# A helical minibinder against a MarR family regulator

A cysteine marks one end of this binding site, which runs from there across a stretch of glutamine, asparagine and threonine side chains into a strongly acidic surface. The target is a DNA-binding MarR family transcriptional regulator from Bacillales, and the binder is a miniprotein of 77 residues.

Target sequence: MNNSFSSQNNQQLVCIREMLQILIRRFGLLQKEGAECCGLTLVQSHVLYEINRLGNPSLNDVANVLGLDKSTLSRHVQGLVEQGLIERRQSTTDRRYVELILTEQGKKYEDQISNQMITYLDEIMSHIPEEKRDQVNESINLLLKAMKNSSCC

Starting binder: SLSPKEKAKKAIRLKFRRLRAPYMRKAFKLLRKAKKLQKQGPGKAAEAQRLFDEFNDVIVPVKALRAKMQKQLAALD

Every verdict on binding comes from a prediction of the interface, and the structures too are computed rather than measured.

The binder's first helix lays basic side chains against target D122, E130, E131 and D134, then continues past target T119 and Y120 to the cysteine, C37. Its second helix covers target Q112, N115 and Q116. Each trial makes one swap in the template, meaning the best binder so far, and is judged against it.

## Polar contacts on both helices

The first trial, Q to D at position 49, is predicted to be tolerated. Binder Q49, on the second helix, hydrogen bonds to target Q112, whereas the shorter aspartate finds no lasting partner. That bond appears dispensable, but a tie does not replace the template.

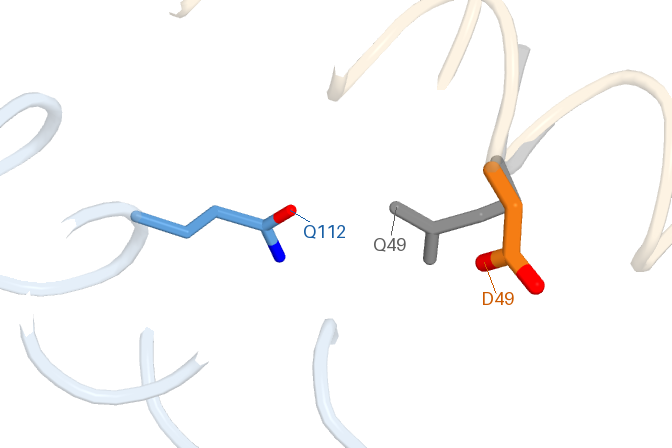
Q to D at position 49 beside target Q112, with the old side chain gray, the new one orange and the target blue. Each close-up shows one of several predicted models, with close polar atoms joined by dashes; the text counts only contacts that most of the models share.

R to H at position 17 scores below the template. From the first helix, the arginine lies against target S126, bonds to its backbone and pairs with target E130, despite the like charge of target R133 nearby. Histidine only grazes S126, and binder K35 also loses its hydrogen bond to target Y120. The short, mostly neutral ring probably lacks the reach and charge needed here.

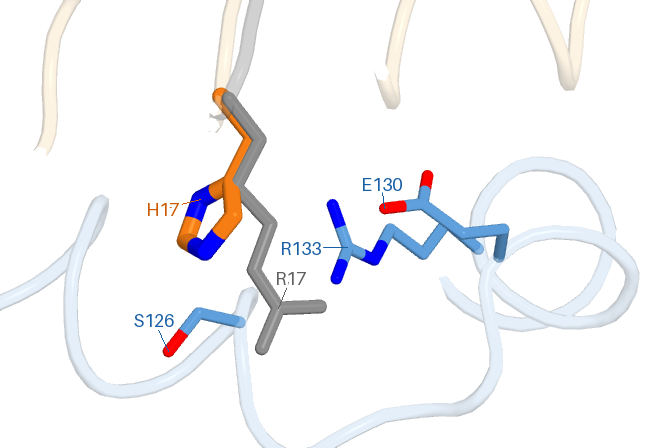
R to H at position 17, with target S126, E130 and R133.

## The middle of the face and the cysteine patch

Swapping N to F at position 56 is computed to be unfavorable. This second-helix asparagine hydrogen bonds to target Q112 and N115. Phenylalanine trades those bonds for contact with target C37, Q112 and Q116, and several other contacts shift along the interface. A large ring may be hard to seat among these amides.

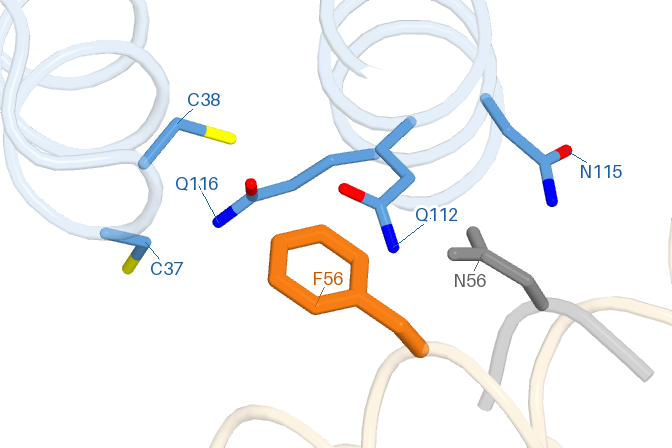
N to F at position 56, with target C37, C38, Q112, N115 and Q116.

M to K at position 24 is predicted to be damaging. Midway along the first helix, methionine rests on target T119 and D122. Lysine gains a salt bridge to D122 but leaves T119, while binder K10 and R13 lose their bridges to target E131 and D134. Since binder R20 and R66 already pair with D122, another charge plausibly adds less than the nonpolar contact it replaces.

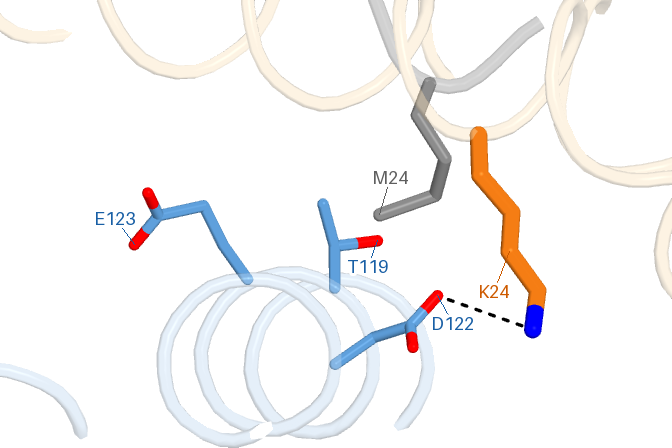
M to K at position 24, with target T119, D122 and E123.

With F to L at position 52, the design scores level with the template, which keeps its phenylalanine. Either side chain reaches from the second helix to target C37 and Q112, so an aromatic ring seems optional. The bond from binder K35 to target Y120 disappears here too, without evident cost.

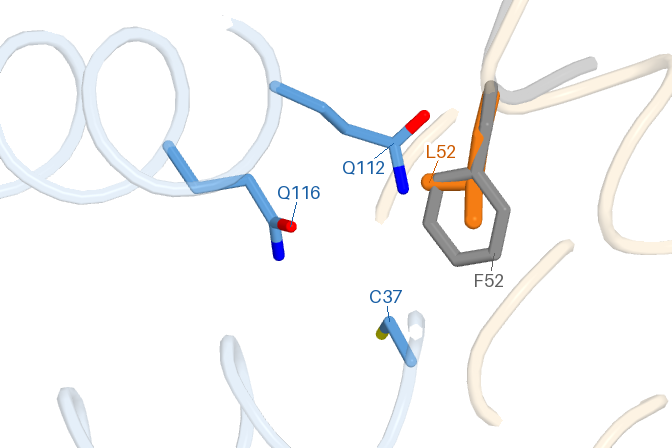
F to L at position 52, with target C37, Q112 and Q116.

## Outside the contact surface

P to G at position 42 is computed to be neutral and is not kept. The position lies at the start of the second helix, where neither rigid proline nor flexible glycine holds a contact with the target.

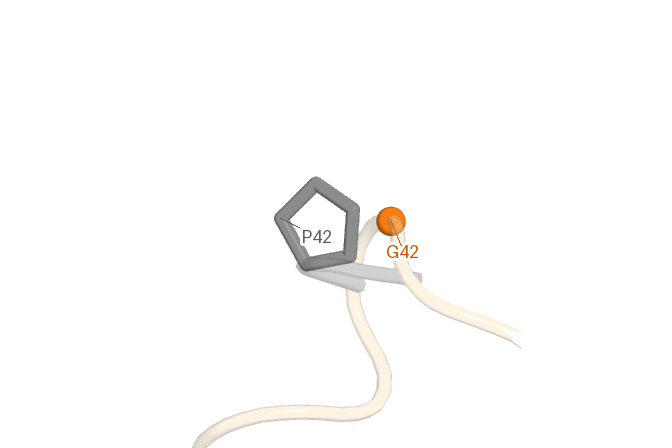
P to G at position 42, with no target residue near enough to draw.

K to E at position 15 is predicted to be advantageous, and this design becomes the template. Neither residue at this first-helix position steadily touches the target, so the contacts do not explain the gain. Glutamate might ease repulsion within a very basic helix, but that is conjecture.

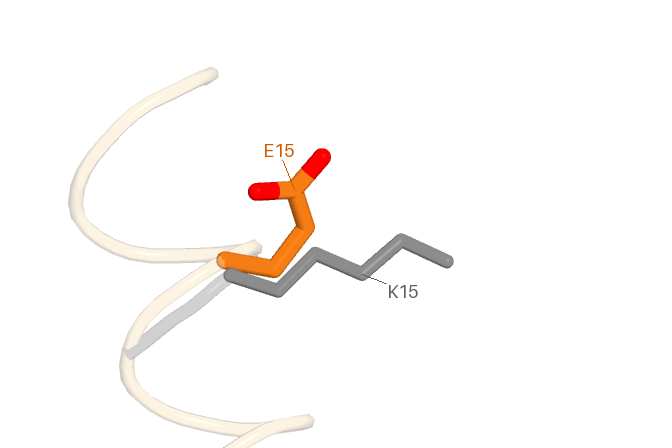
K to E at position 15, with no target residue near enough to draw.

## Around target N115 and T119

On the template carrying E15, N to L at position 56 is predicted to be tolerated, though it is not adopted. The asparagine's hydrogen bond to target N115 gives way to leucine lying against target Q112 and N115, and binder K63 loses its bridge to target D111. Hydrogen bonding thus seems optional at 56, which suggests that phenylalanine's trouble is its size or shape.

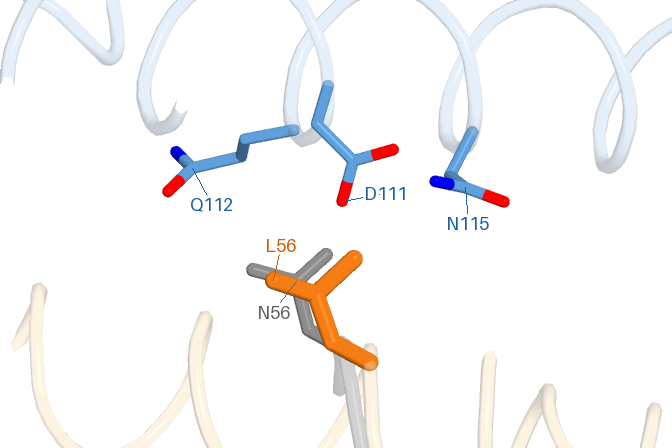
N to L at position 56, with target D111, Q112 and N115.

I to M at position 59 scores about the same as the template, which stands. On the second helix, isoleucine only brushes target N115 and T119, while methionine settles against target N115 and I118. Elsewhere binder R17 gains a bridge to target D134 as binder K10 and R13 lose theirs, so gains and losses may cancel.

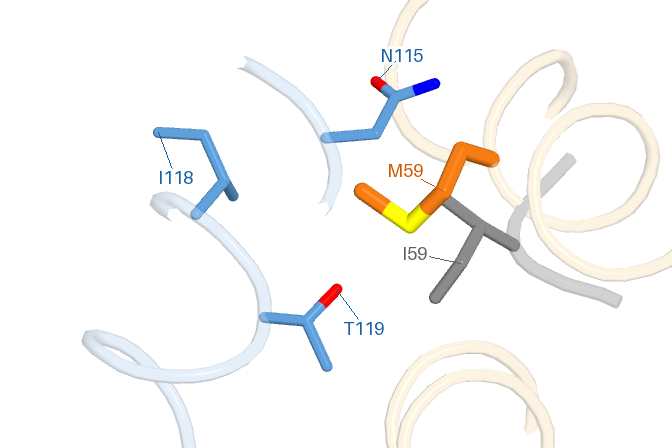
I to M at position 59, with target N115, I118 and T119.

I to F at position 59 is computed to be favorable and is carried forward. The ring replaces isoleucine's glancing touch with fuller contact on target N115 and I118. Binder M24 now also reaches I118, binder L31 meets target T119, and binder R17 exchanges its backbone bond to target S126 for a bridge to target D134. Binder L2 and K10 let go of target E131. Methionine at 59 has the same partners without the benefit, so the broad, rigid ring probably fits them better.

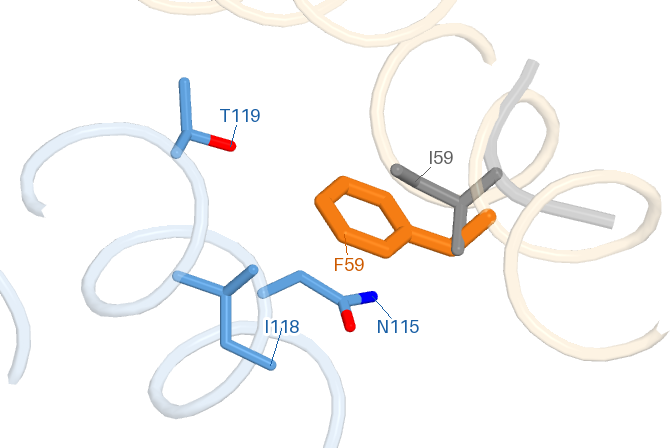
I to F at position 59, with the old binder laid onto the new pose beside target N115, I118 and T119.

F to R at position 28 scores above the template and joins E15 and F59 in it. The phenylalanine, on the first helix, lies against target T119 and E123. Arginine preserves both contacts and adds a salt bridge to target D122, although binder K35 sits less closely against target E33. A long side chain with a charged tip plausibly suits this acidic surface better than a nonpolar ring.

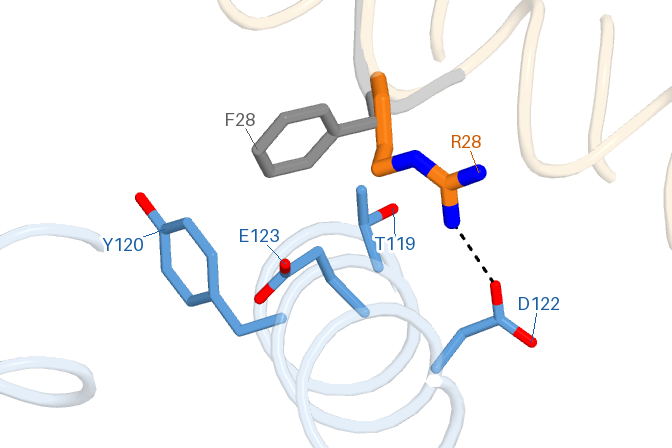
F to R at position 28, with target T119, Y120, D122 and E123.

The swap of F to N at position 59 is predicted to be damaging. Asparagine still meets target N115 but no longer reaches target I118, and a regained hydrogen bond from binder K63 to N115 does not compensate. The likely cost is the loss of nonpolar cover over I118.

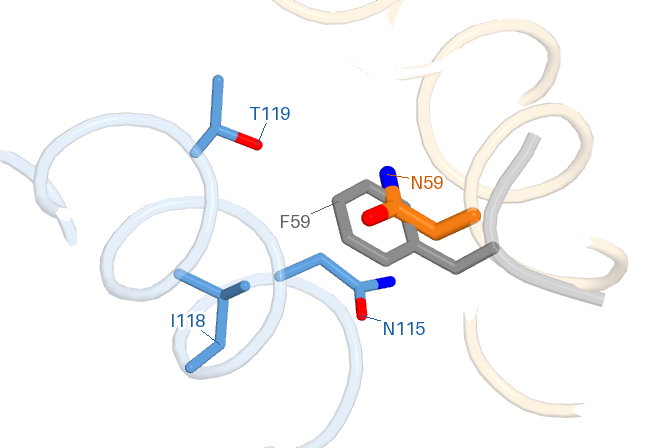
F to N at position 59, with target N115, I118 and T119.

## Along the second helix

F to Y at position 52 is predicted to be tolerated, leaving the template as it is. Tyrosine covers target C37 and Q112 as phenylalanine does. Nearby, binder K35 turns from target C37 and Y120 to bond with target Q116 and the backbone of target E33, apparently an even exchange.

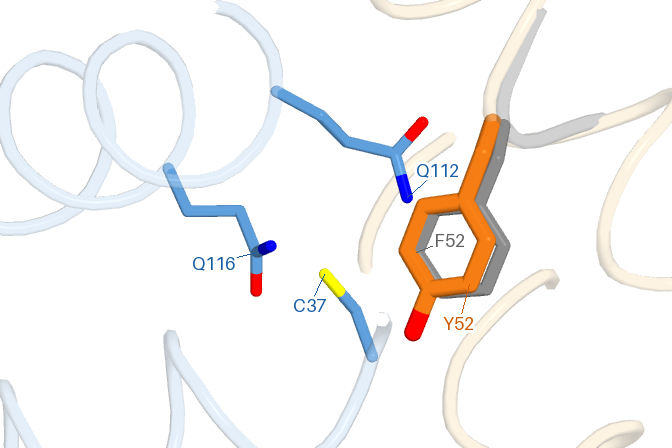
F to Y at position 52, with target C37, Q112 and Q116.

F to I at position 59, which restores the starting residue, scores below the template. Like asparagine, isoleucine touches target N115 and misses target I118, while binder K63 again bonds to N115. The predicted advantage of phenylalanine therefore holds with binder R28 in place.

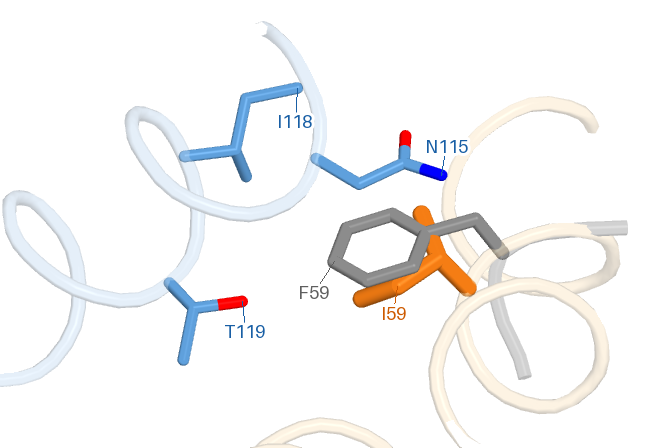
F to I at position 59, with target N115, I118 and T119.

## The acidic edge

L to Y at position 14 is computed to be neutral, and leucine stays. Both side chains lean from the first helix onto target E130, and the larger ring and its hydroxyl find no new partner.

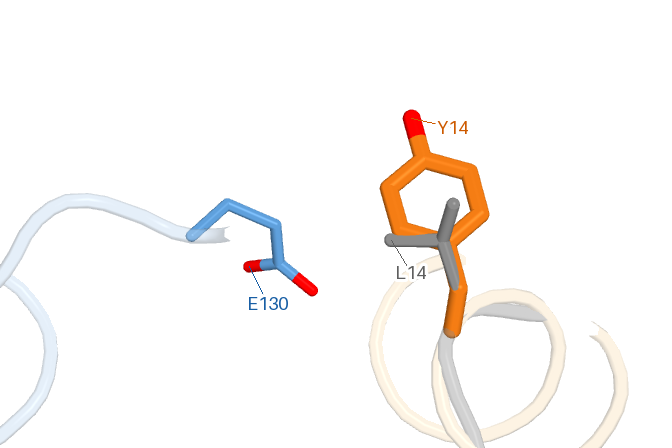
L to Y at position 14, with target E130.

One turn earlier, K to H at position 10 scores alongside the template and is not retained. In this template the lysine merely skims target D134. Histidine makes a hydrogen bond to it, but such a bond at the rim probably gains little over bonding to water.

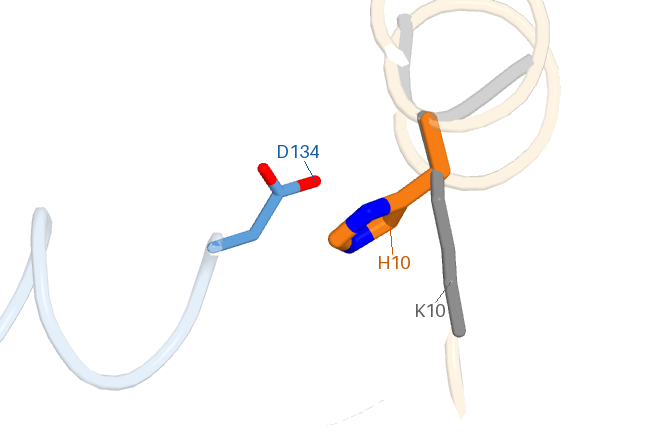
K to H at position 10, with target D134.

## From target D122 to the cysteine

R to H at position 28 is predicted to be tolerated, with arginine remaining in the template. Histidine stays against target T119 and E123 and replaces the salt bridge to target D122 with a hydrogen bond. Binder R20 loses its own bridge to D122 and binder M24 leaves T119, while binder R17 is no longer close to the like charge of target R133, which may offset those losses.

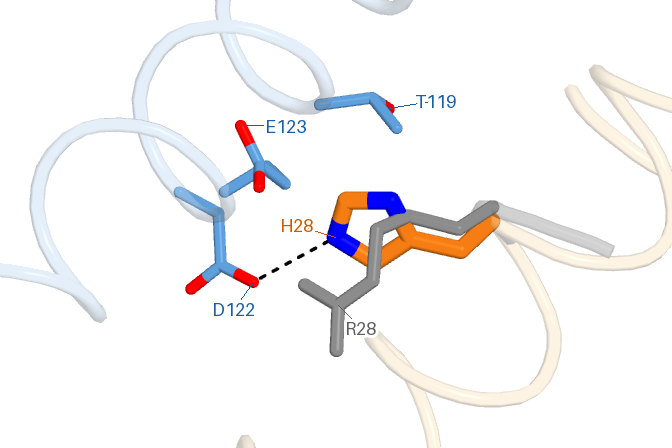
R to H at position 28, with target T119, D122 and E123.

R to K at position 28 scores on a par with the template and is not taken up. Lysine retains only the contact with target E123, and binder M24 again parts from target T119. Arginine's bridge to target D122 is therefore unlikely to be the whole reason for its gain. Arginine, histidine and lysine are all polar and able to carry positive charge, which may matter more than any particular pairing.

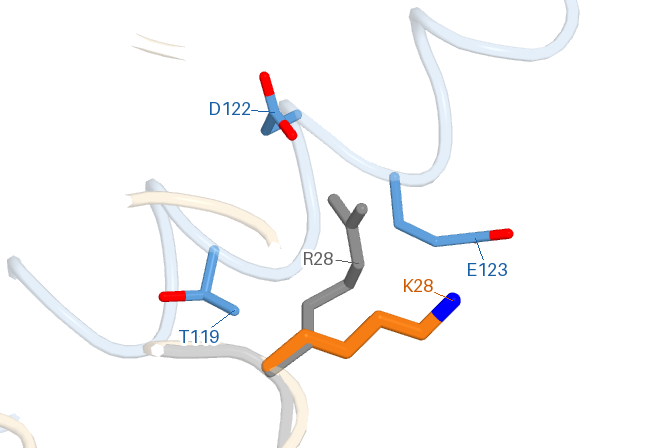
R to K at position 28, with target T119, D122 and E123.

F to N at position 52 is computed to be unfavorable. Where the ring covers target C37 and Q112, asparagine makes no persistent contact. Binder K35 also leaves C37, binder Q38 loses its bond to that residue's backbone, and binder R13 loses its bridge to target D134. Since leucine and tyrosine both serve here, the patch seems to need nonpolar bulk.

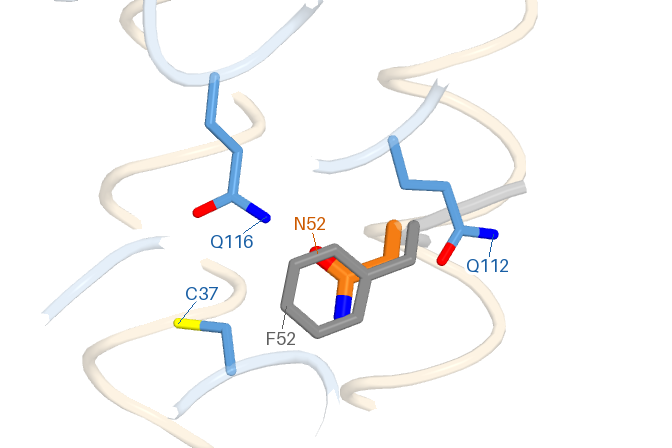
F to N at position 52, with target C37, Q112 and Q116.

## The whole interface

The best design carries K to E at position 15, F to R at position 28 and I to F at position 59. It scores far above the starting binder, and its interface is predicted with confidence.

Final binder: SLSPKEKAKKAIRLEFRRLRAPYMRKARKLLRKAKKLQKQGPGKAAEAQRLFDEFNDVFVPVKALRAKMQKQLAALD

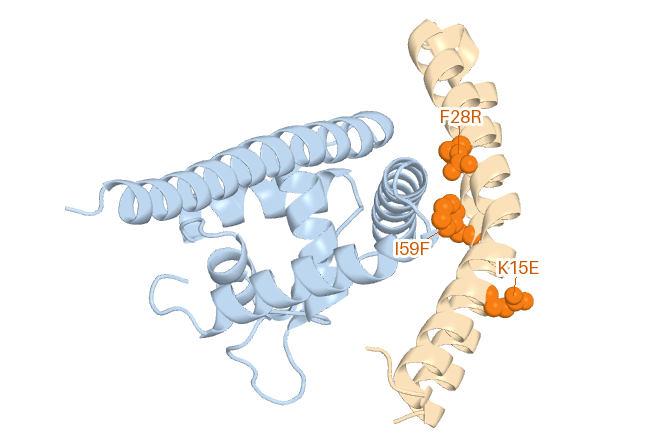
The final complex, with the target pale blue, the binder pale orange and the changed side chains E15, R28 and F59 as orange spheres.

The predictions favor a binder with a nonpolar center and basic side chains facing the target's acids. The center consists of binder M24, L31, F55 and F59 over the target helix from N115 to Y120, though L31 and F55 are never varied. Position 59 does best with phenylalanine reaching target I118, position 52 takes phenylalanine, leucine or tyrosine against target C37, and position 56 accepts a medium-sized residue, polar or not.

On the acidic side, the predictions favor arginine at binder position 17, facing target E130 and D134, and arginine, lysine or histidine at 28, beside target D122 and E123. Binder R13, R20, K35 and K63 supply further modelled salt bridges. Glutamate is preferred to lysine at 15, while positions 10, 14, 42 and 49 are indifferent to the swaps tried. The choices predicted to weaken binding, and so to avoid, are histidine at 17, lysine at 24, phenylalanine at 28 or 56, asparagine at 52, and a side chain at 59 too short to reach target I118.